Target, a VOC family protein from Planctomycetota: MAKWSKAFWLNLVSTVAFTLTSLFRSPNMKLQPSFKTVTLGVVLGVGLFALTGAKEKQKPVSKPGDFTSTTVDFGIVCSDVERSVDFYTQAVGMTDLSSFDVDAGLAQAVGLTDNQPFKVHVLVLGKGDNATKVKLMEFQKAPGKKANQDFIHSTLGMRYTTIAVKDITVANMRMIAYGSMPLSKGLQEIPDGRFLGLYRDPDGNFIELVGPKSKK

Starting design, a 92-residue minibinder: MSKEDFLIEKLKEAIKNKNDKEKFKKAADEIDKVLKKEMGFKFSGDIIMNQPPKQKVMALYYSIMYYLVKLDEDSPEAKKLEEKLKELEDYI

Folding the sequences together gives this model.
Amino acid sequence: MAKWSKAFWLNLVSTVAFTLTSLFRSPNMKLQPSFKTVTLGVVLGVGLFALTGAKEKQKPVSKPGDFTSTTVDFGIVCSDVERSVDFYTQAVGMTDLSSFDVDAGLAQAVGLTDNQPFKVHVLVLGKGDNATKVKLMEFQKAPGKKANQDFIHSTLGMRYTTIAVKDITVANMRMIAYGSMPLSKGLQEIPDGRFLGLYRDPDGNFIELVGPKSKK
Amino acid sequence: MSKEDFLIEKLKEAIKNKNDKEKFKKAADEIDKVLKKEMGFKFSGDIIMNQPPKQKVMALYYSIMYYLVKLDEDSPEAKKLEEKLKELEDYI
């Protein structure tokens, strides 16, 4: 966990600096998920739950409606699907798993398109049956419009994806090597001691990478 | 010539030719060929070639740094590559 600067915290409420760091400064937190939580100042405004002495036993949330997986998949409509497959495999490091066609009749019957056929490119984050899949597709004859993507708040909807990585320094090198410069001011420490880099995919969608920083 | 020496030689060519689109691409393609063979990863492409010269050079430098991170850090090859990349840092 990166160290919290007093000067940084004093600037947290400043409208000039929208950058934030906090949280766990204990050596125990760096070595493993903390079984103790120290009080966090104004971090994220949610800090009241950081108390060690009030640790609740982790209880199952309500019956989650017979979910058979604890992960979600999501789809991205691309202006150029081959370019997007290249980005998510080469820059991000996902695996190109498979592809399949959806005919126009099925696409319309399930409510996804107005009789447009498409091919789904399935990429996977990691391994295993529950690994998150990213589904990429393109509609050359019915191209979508770009929304305003200046900031995550510029358009309502699904606005960013967060991908946890083993080593954010290495992941950032890979992004830069691909030509995807971070939008963030370098790698930014976040409250849990990990670091965050913000990037765009080929269509301008926000990608957050988060993870521990290597010494090298 | 070792792979590490070759990568550094081509990076130097790319730095020297950062404003010459065709010479830069030639050096970048040679780097990419080695890196793809060694790691299955390629860095060069249309995205990089359309970037400003400084950003293109930075992308190539980081591609070789990424290769360095995959080497055994105690190997003579990794130590040599690290030294040579650091010598070039001021030109990025």
């Amino acid at each position: 966990m990166a160290k919290w600067s007093k000067a940084f915290w004093l600037n947290l409420v400043s409208t000039v600096a929208f950058t934030l760091t906090s949280l766990f400064r204990s050596p125990n937190m760096k070595l493993q998920p903390s079984f103790k939580t120290v009080t966090l100042g104004v971090v994220l405004g949610v800090g009241l739950f950081a108390l060690t002495g009030a640790k609740e036993k982790q209880k199952p949330v309500s019956k989650p409606g017979d979910f058979t997986s604890t992960t979600v998949d999501f789809g991205i409509v691309c202006s150029d699907v081959e370019r997007s497959v290249d980005f998510y495999t080469q820059a991000v490091g996902m695996t190109d798993l498979s592809s399949f066609d959806v005919d126009a009749g099925l696409a319309q019957a399930v409510g996804l398109t107005d009789n447009q056929p498409f091919k789904v490119h399935v990429l996977v984050l990691g391994k295993g049956d529950n690994a998150t899949k990213v589904k990429l597709m393109e509609f050359q004859k019915a191209p979508g419009k770009k929304a305003n993507q200046d900031f995550i708040h510029s358009t309502l909807g699904m606005r960013y994806t967060t991908i946890a990585v083993k080593d954010i320094t290495v992941a950032n090198m890979r992004m830069i090597a691909y030509g995807s410069m971070p939008l963030s001011k370098g790698l930014q420490e976040i409250p849990d001691g990990r670091f965050l880099g913000l990037y765009r995919d080929p269509d301008g969608n926000f990608i957050e990478l988060v993870g521990p920083k290597s010494k090298k | 010539m070792s792979k590490e020496d070759f990568l550094i030689e081509k990076l130097k060519e790319a730095i020297k030719n950062k404003n010459d689109k065709e010479k830069f691409k030639k050096a970048a393609d040679e780097i990419d060929k080695v890196l793809k063979k060694e790691m299955g990863f390629k860095f060069s492409g249309d995205i990089i070639m359309n970037q400003p010269p400084k950003q293109k050079v930075m992308a190539l430098y980081y591609s070789i740094m990424y290769y360095l991170v995959k080497l055994d850090e105690d190997s003579p090859e990794a130590k040599k590559l690290e030294e040579k990349l650091k010598e070039l840092e001021d030109y990025i």

The site centres on a target helix carrying Val170, Met173, Arg174, Ile176, Ala177 and Tyr178, with Met181 in the loop that follows and Gln90 on another helix. The binder's fourth helix lies along this largely nonpolar surface, from Gln55 at the target's Met181 to Val69 at its Val170. A binder loop holding Phe41, Lys42 and Phe43 covers the side toward Gln90 and Tyr178.

All structures and changes in binding described here are computed predictions, with nothing measured at the bench. Each candidate is made from the incumbent, the best design so far, and compared with it. Mutations are always in the binder.

The first candidate is Phe41Asp, at a loop position whose ring rests against the target's Gln90 and Arg174. Predicted binding is far weaker, and the starting design stays. The variant has no reliable placement on the target. Aspartate might seem a natural partner for arginine, but the likely need here is a broad nonpolar face to lie against the carbon chains of those side chains.

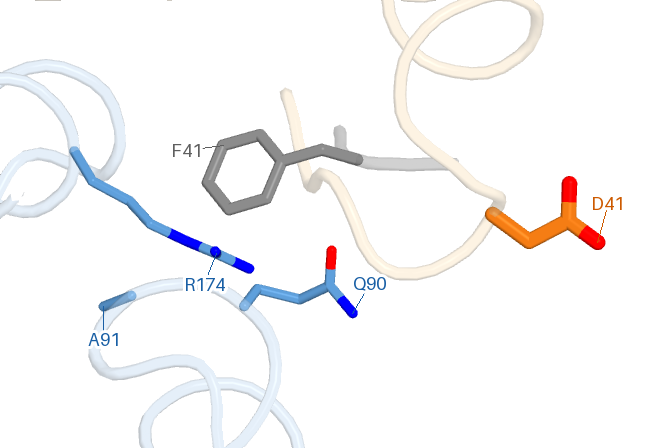
Phe41Asp beside target Gln90, Ala91 and Arg174, with the old side chain gray, the new one orange and the target's residues blue. Only one of the repeated predictions is pictured each time, with dashes for its possible hydrogen bonds; a bond that most other predictions lack is treated as absent in the text.

Tyr62Leu/Ser63Pro changes neighbours in the fourth helix. Tyr62 covers the target's Met173, Ile176 and Ala177, while Ser63 only grazes Ala177. The pair comes out far behind in the prediction and is dropped. No dependable bound structure emerges. Leucine offers less surface than tyrosine, and proline tends to break helices, so either could be responsible.

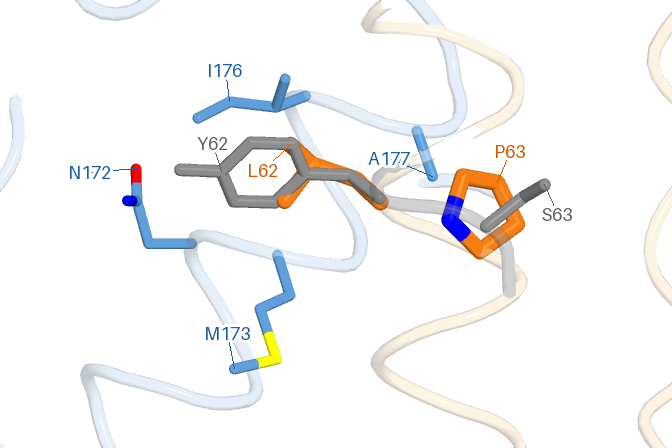
Tyr62Leu/Ser63Pro laid onto the earlier pose, near target Met173, Ile176 and Ala177.

Ser63Lys replaces the same serine at the edge of target Ala177, this time alone. Predicted binding is about the same, so the incumbent stands. The lysine packs against Ala177, while the binder's Ala59 loses its packing there. One contact may simply be traded for another.

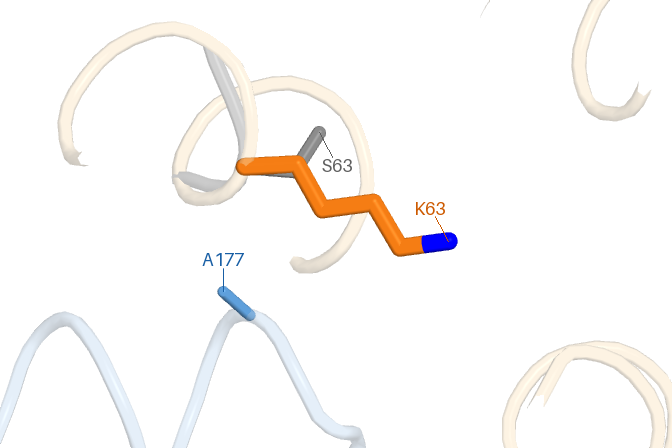
Ser63Lys next to target Ala177.

Phe43Met exchanges a loop ring that sits on the target's Ala177 and Tyr178 for a flexible chain. The modelled interface improves, and this candidate becomes the incumbent. Met43 itself only brushes those residues, but the binder's Phe41 now packs against both, and its Lys42 forms a salt bridge with target Asp86. Binder Ala59 eases off Ala177. The gain seems indirect, with the slimmer side chain perhaps letting the rest of the loop settle more closely.

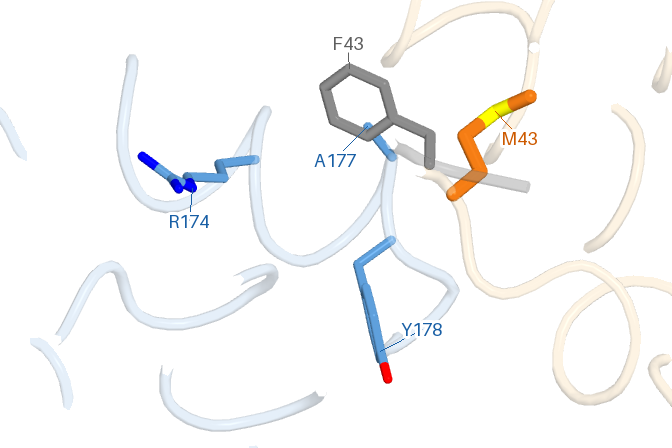
Phe43Met with target Arg174, Ala177 and Tyr178.

Ala59Ser adds a hydroxyl in the fourth helix, where alanine makes only glancing contact with target Ile176, Ala177 and Met181. This design is predicted to bind more tightly, and the mutation is carried forward. The binder shifts, and Ser59 makes a hydrogen bond to the backbone of Ile176. Serine probably suits the spot because it reaches a polar backbone group while adding very little bulk.

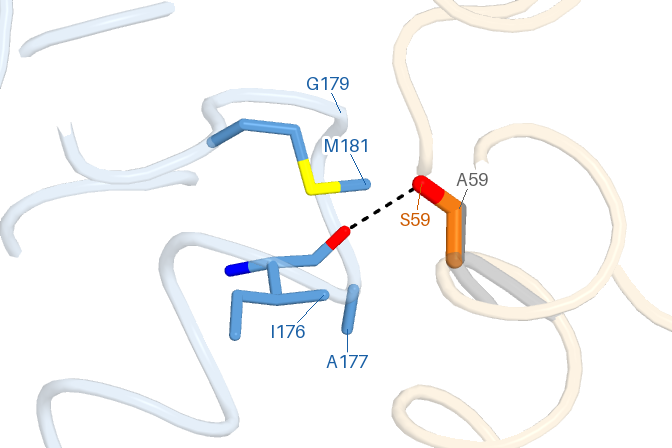
Ala59Ser among target Ile176, Ala177, Gly179 and Met181.

Gln51Phe alters a binder loop residue that lightly touches the target's Gly179 and Met181. The candidate is predicted to bind worse and is set aside. The new ring does pack against both residues, but the binder moves and its Ile47 loses contact with Gly179. Making room for the ring may cost more than the local packing returns.

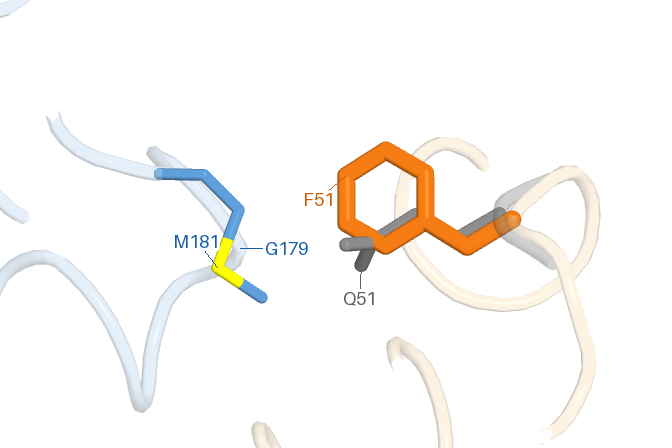
Gln51Phe beside target Gly179 and Met181.

Glu73Ala removes the charge from a loop residue that forms a salt bridge with Lys216, the target's last residue. The prediction is essentially unchanged, and Glu73 stays. Alanine has no lasting target contact, and in the shifted complex the binder's Leu68 meets target Trp4. An exposed salt bridge to a chain end is plausibly worth little, though the new contact could also mask its loss.

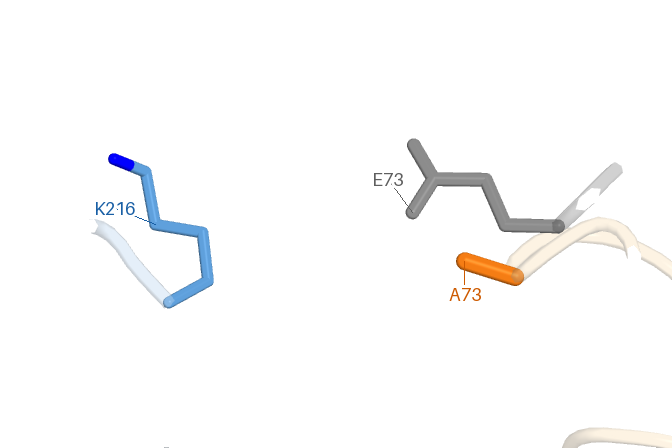
Glu73Ala with target Lys216.

Ser63Glu puts an acid where serine, in the current incumbent, packs against target Ala177. The modelled interface deteriorates sharply, so serine remains. Glutamate hardly reaches Ala177, the binder shifts, and its Lys42 loses a backbone hydrogen bond with target Gln90. Length alone is an unlikely cause, since lysine is tolerated here in the starting design. The negative charge may be unwelcome near the carbonyls at the end of the target helix, or the position may now be more confined.

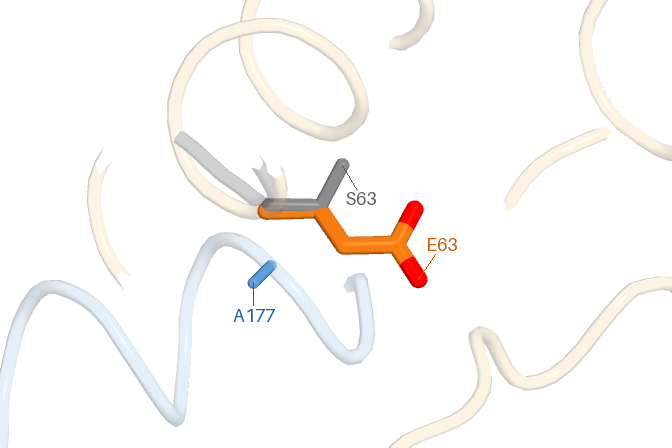
Ser63Glu next to target Ala177.

Gln55Met makes a fourth-helix residue lying against target Met181 nonpolar. It comes out level in the prediction and is not adopted. The binder moves, but methionine keeps the same partner. The two side chains have similar reach, which suggests that this contact does not depend on the amide and gains little from extra hydrophobicity.

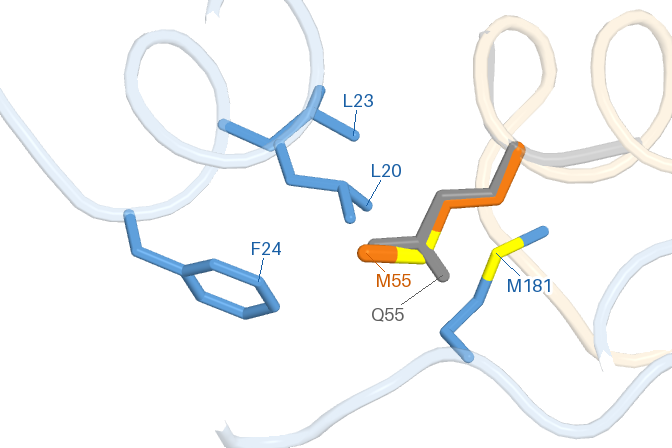
Gln55Met with target Met181, Leu20, Leu23 and Phe24.

Ile48Asp falls in the third helix, where isoleucine rests on the target's Tyr178 and Gly179. The variant is predicted to bind much more weakly, and Ile48 is kept. No trustworthy arrangement of the complex results. The probable cause is the loss of nonpolar packing against the tyrosine, together with the cost of drawing a charge away from water.

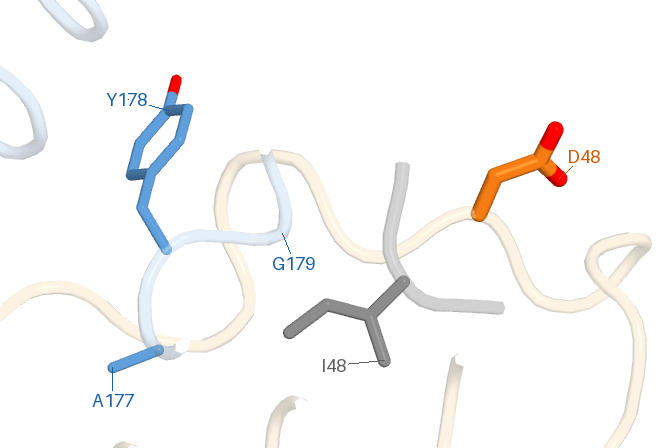
Ile48Asp laid onto the earlier pose, near target Ala177, Tyr178 and Gly179.

Ser59Phe/Glu89Thr replaces the serine bonded to the backbone of target Ile176, along with a fifth-helix glutamate that has no regular target contact. Predicted binding is far weaker, and neither mutation is retained. The binder cannot be placed with confidence. Phe59 is the likelier culprit, since it removes the hydroxyl and forces a ring into a space that holds alanine or serine, but the two changes are not tested separately.

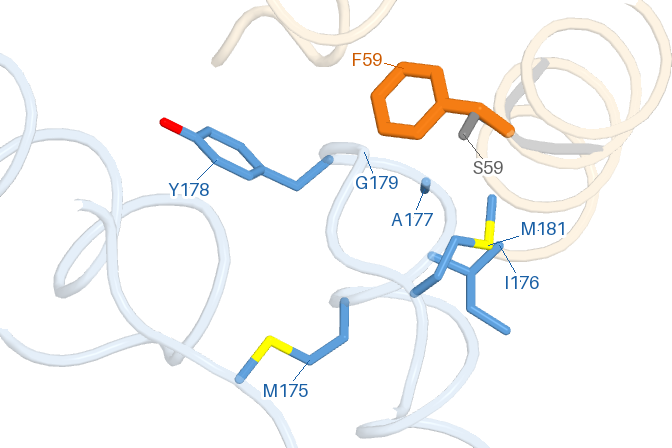
Ser59Phe laid onto the earlier pose, with target Ile176, Ala177, Gly179 and Met181.

Tyr62Leu, now on its own, replaces the ring that spans target Met173, Ile176 and Ala177. The design is predicted to bind far worse, leaving the incumbent in place. Leucine still meets Met173 and Ile176 but no longer Ala177, and as the binder shifts its Met58 comes off target Met181. Hydrophobicity is apparently not enough without the ring's breadth. This mutation could account for the earlier result with Ser63Pro, although that does not clear the proline.

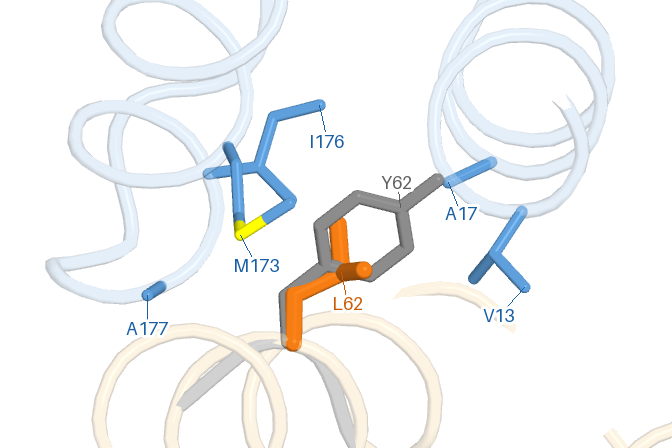
Tyr62Leu with target Met173, Ile176 and Ala177.

Lys86Gln neutralises a fifth-helix residue with no persistent target contact. Predicted binding holds steady, and the lysine is kept. The modelled position of the binder changes, but glutamine finds no partner either, as expected for a residue outside the interface.

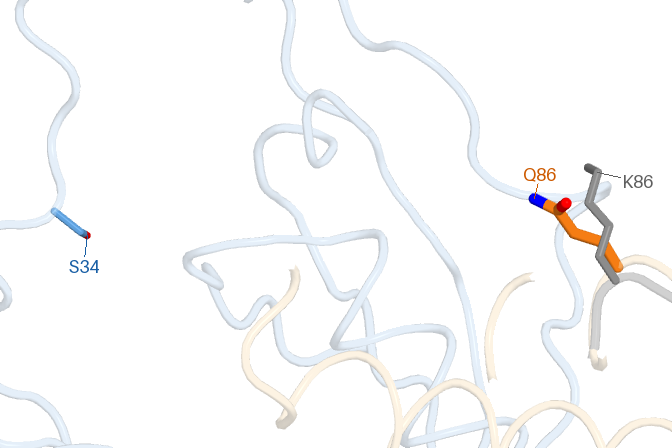
Lys86Gln with target Ser34.

Tyr62Glu puts a carboxylate in place of the ring over target Met173, Ile176 and Ala177. It falls far behind in the prediction and is discarded. There is no credible bound structure to inspect. Glutamate presumably lacks the coverage that leucine also lacks, and it brings a charge to a nonpolar patch as well.

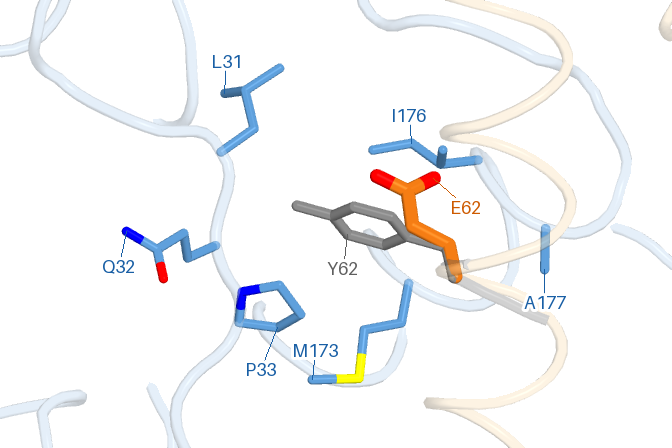
Tyr62Glu laid onto the earlier pose, near target Met173, Ile176 and Ala177.

Ile47Glu/Ser63Ala changes a third-helix residue touching target Gly179 and the serine against target Ala177. Predicted binding is stronger, and both mutations pass into the new incumbent. In the shifted complex, Glu47 keeps the Gly179 contact and forms a salt bridge with target Arg83, which gives up its bridge to the binder's Asp46. Ala63 still sits on Ala177. Alanine favors helices and matches that nonpolar neighbour, and the new charge pairing could also help, so this candidate alone cannot assign the credit.

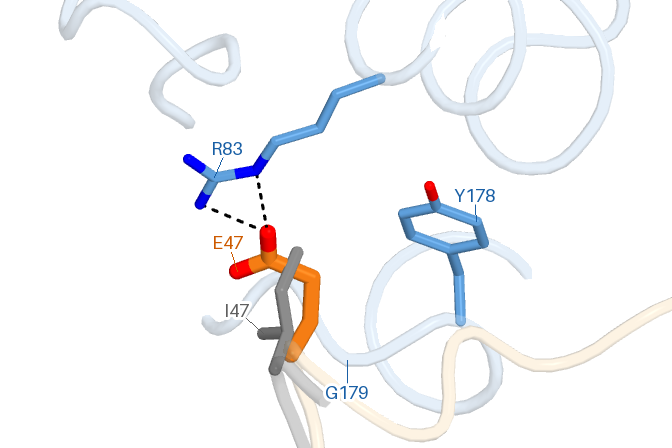
Ile47Glu with target Arg83, Tyr178 and Gly179.

Phe41Tyr/Gln51Tyr places tyrosines at two loop positions. Phe41 lies against target Arg174, Ala177 and Tyr178, while Gln51 by now hydrogen-bonds to the backbone of Gly179 and touches Met181. The modelled interface deteriorates badly, and the pair is rejected. Tyr41 contacts Gln90 in place of its former partners, and Tyr51 keeps the hydrogen bond but packs against Gly179 instead of Met181. The binder shifts, bringing its Met58 onto target Ile176 while pulling Glu47 off Gly179 and Ile48 off Tyr178. A hydroxyl may fit poorly in Phe41's niche, but phenylalanine at position 51 is also unfavorable, so both mutations could contribute.

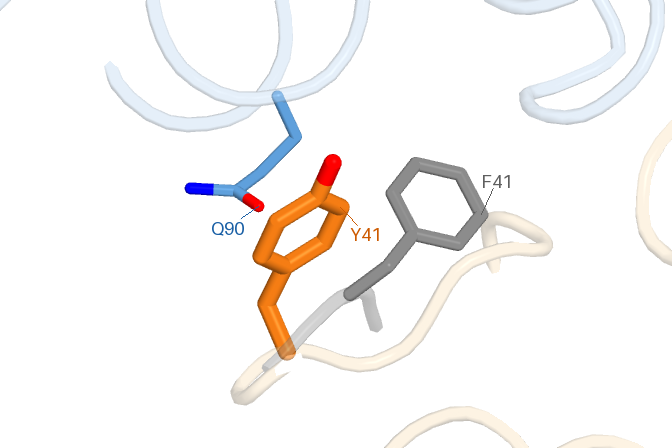
Phe41Tyr beside target Gln90.

Glu47Gln takes the charge off the residue that pairs with target Arg83 and leans on Gly179. There is no clear change in predicted binding, and Glu47 stays. The binder shifts, and glutamine retains the Gly179 contact without the salt bridge. That bridge therefore seems dispensable, and the earlier gain may owe more to Ala63 or to having a polar residue at position 47.

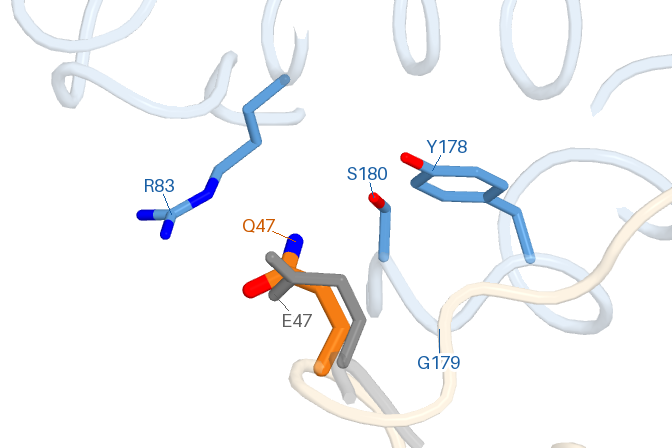
Glu47Gln with target Arg83, Tyr178, Gly179 and Ser180.

Gln55His/Ala63Val alters fourth-helix residues that rest on target Met181 and Ala177, respectively. The candidate is predicted to bind much worse and is not kept. Both contacts persist, His55 also reaches target Leu20, and binder Met58 gains Ile176, but the binder shifts and its Val69 loses target Val170. Valine branches close to the backbone and may wedge the helices apart where a flexible lysine can bend away. An effect of the histidine cannot be excluded.

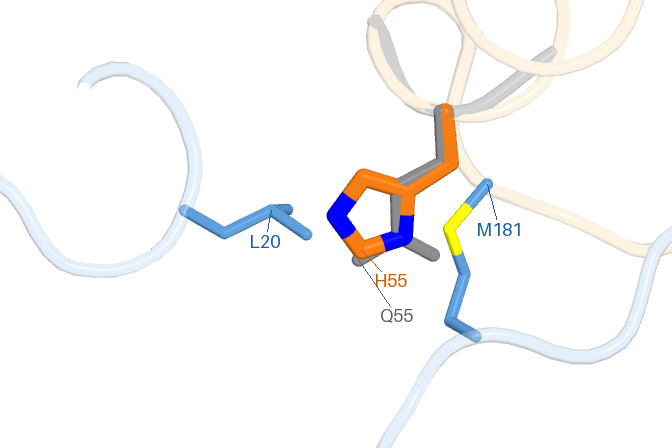
Gln55His with target Leu20 and Met181.

The best design overall carries Phe43Met/Ile47Glu/Ala59Ser/Ser63Ala. It is predicted to bind far better than the starting design, and its interface is modelled with confidence.

Final sequence: MSKEDFLIEKLKEAIKNKNDKEKFKKAADEIDKVLKKEMGFKMSGDEIMNQPPKQKVMSLYYAIMYYLVKLDEDSPEAKKLEEKLKELEDYI

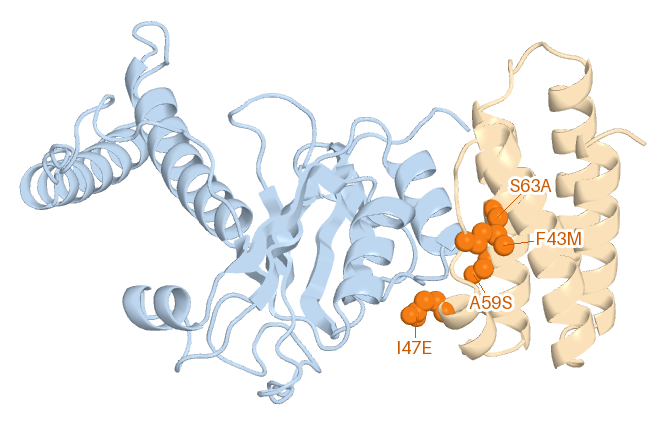
The whole final complex, with the target pale blue, the binder pale orange and the side chains that differ from the start as orange spheres.

For this target, the predictions favor broad nonpolar side chains along the helix from Met173 to Tyr178. On the binder, that means a ring at position 62 spanning target Met173, Ile176 and Ala177, phenylalanine at 41 against Arg174, Ala177 and Tyr178, and a hydrophobic residue such as isoleucine at 48 on Tyr178. The binder's Met58, Met65, Tyr66 and Val69 extend this surface, while its Lys42 and Ser44 add polar links, though none of these is tested by mutation.

Close to the end of the target helix, the predictions favor small residues: serine at binder position 59 to bond with the backbone of target Ile176, and probably alanine at 63 against Ala177. Methionine is preferred to phenylalanine at 43. Glutamate and glutamine serve equally at 47, as do glutamine and methionine at 55, and the salt bridges from 47 and 73 appear optional. The changes to avoid are acids at 41, 48, 62 or 63, leucine at 62, and a ring at 51. Tyrosine at 41, histidine at 55, phenylalanine at 59 and proline or valine at 63 are also suspect, although each appears only alongside another mutation.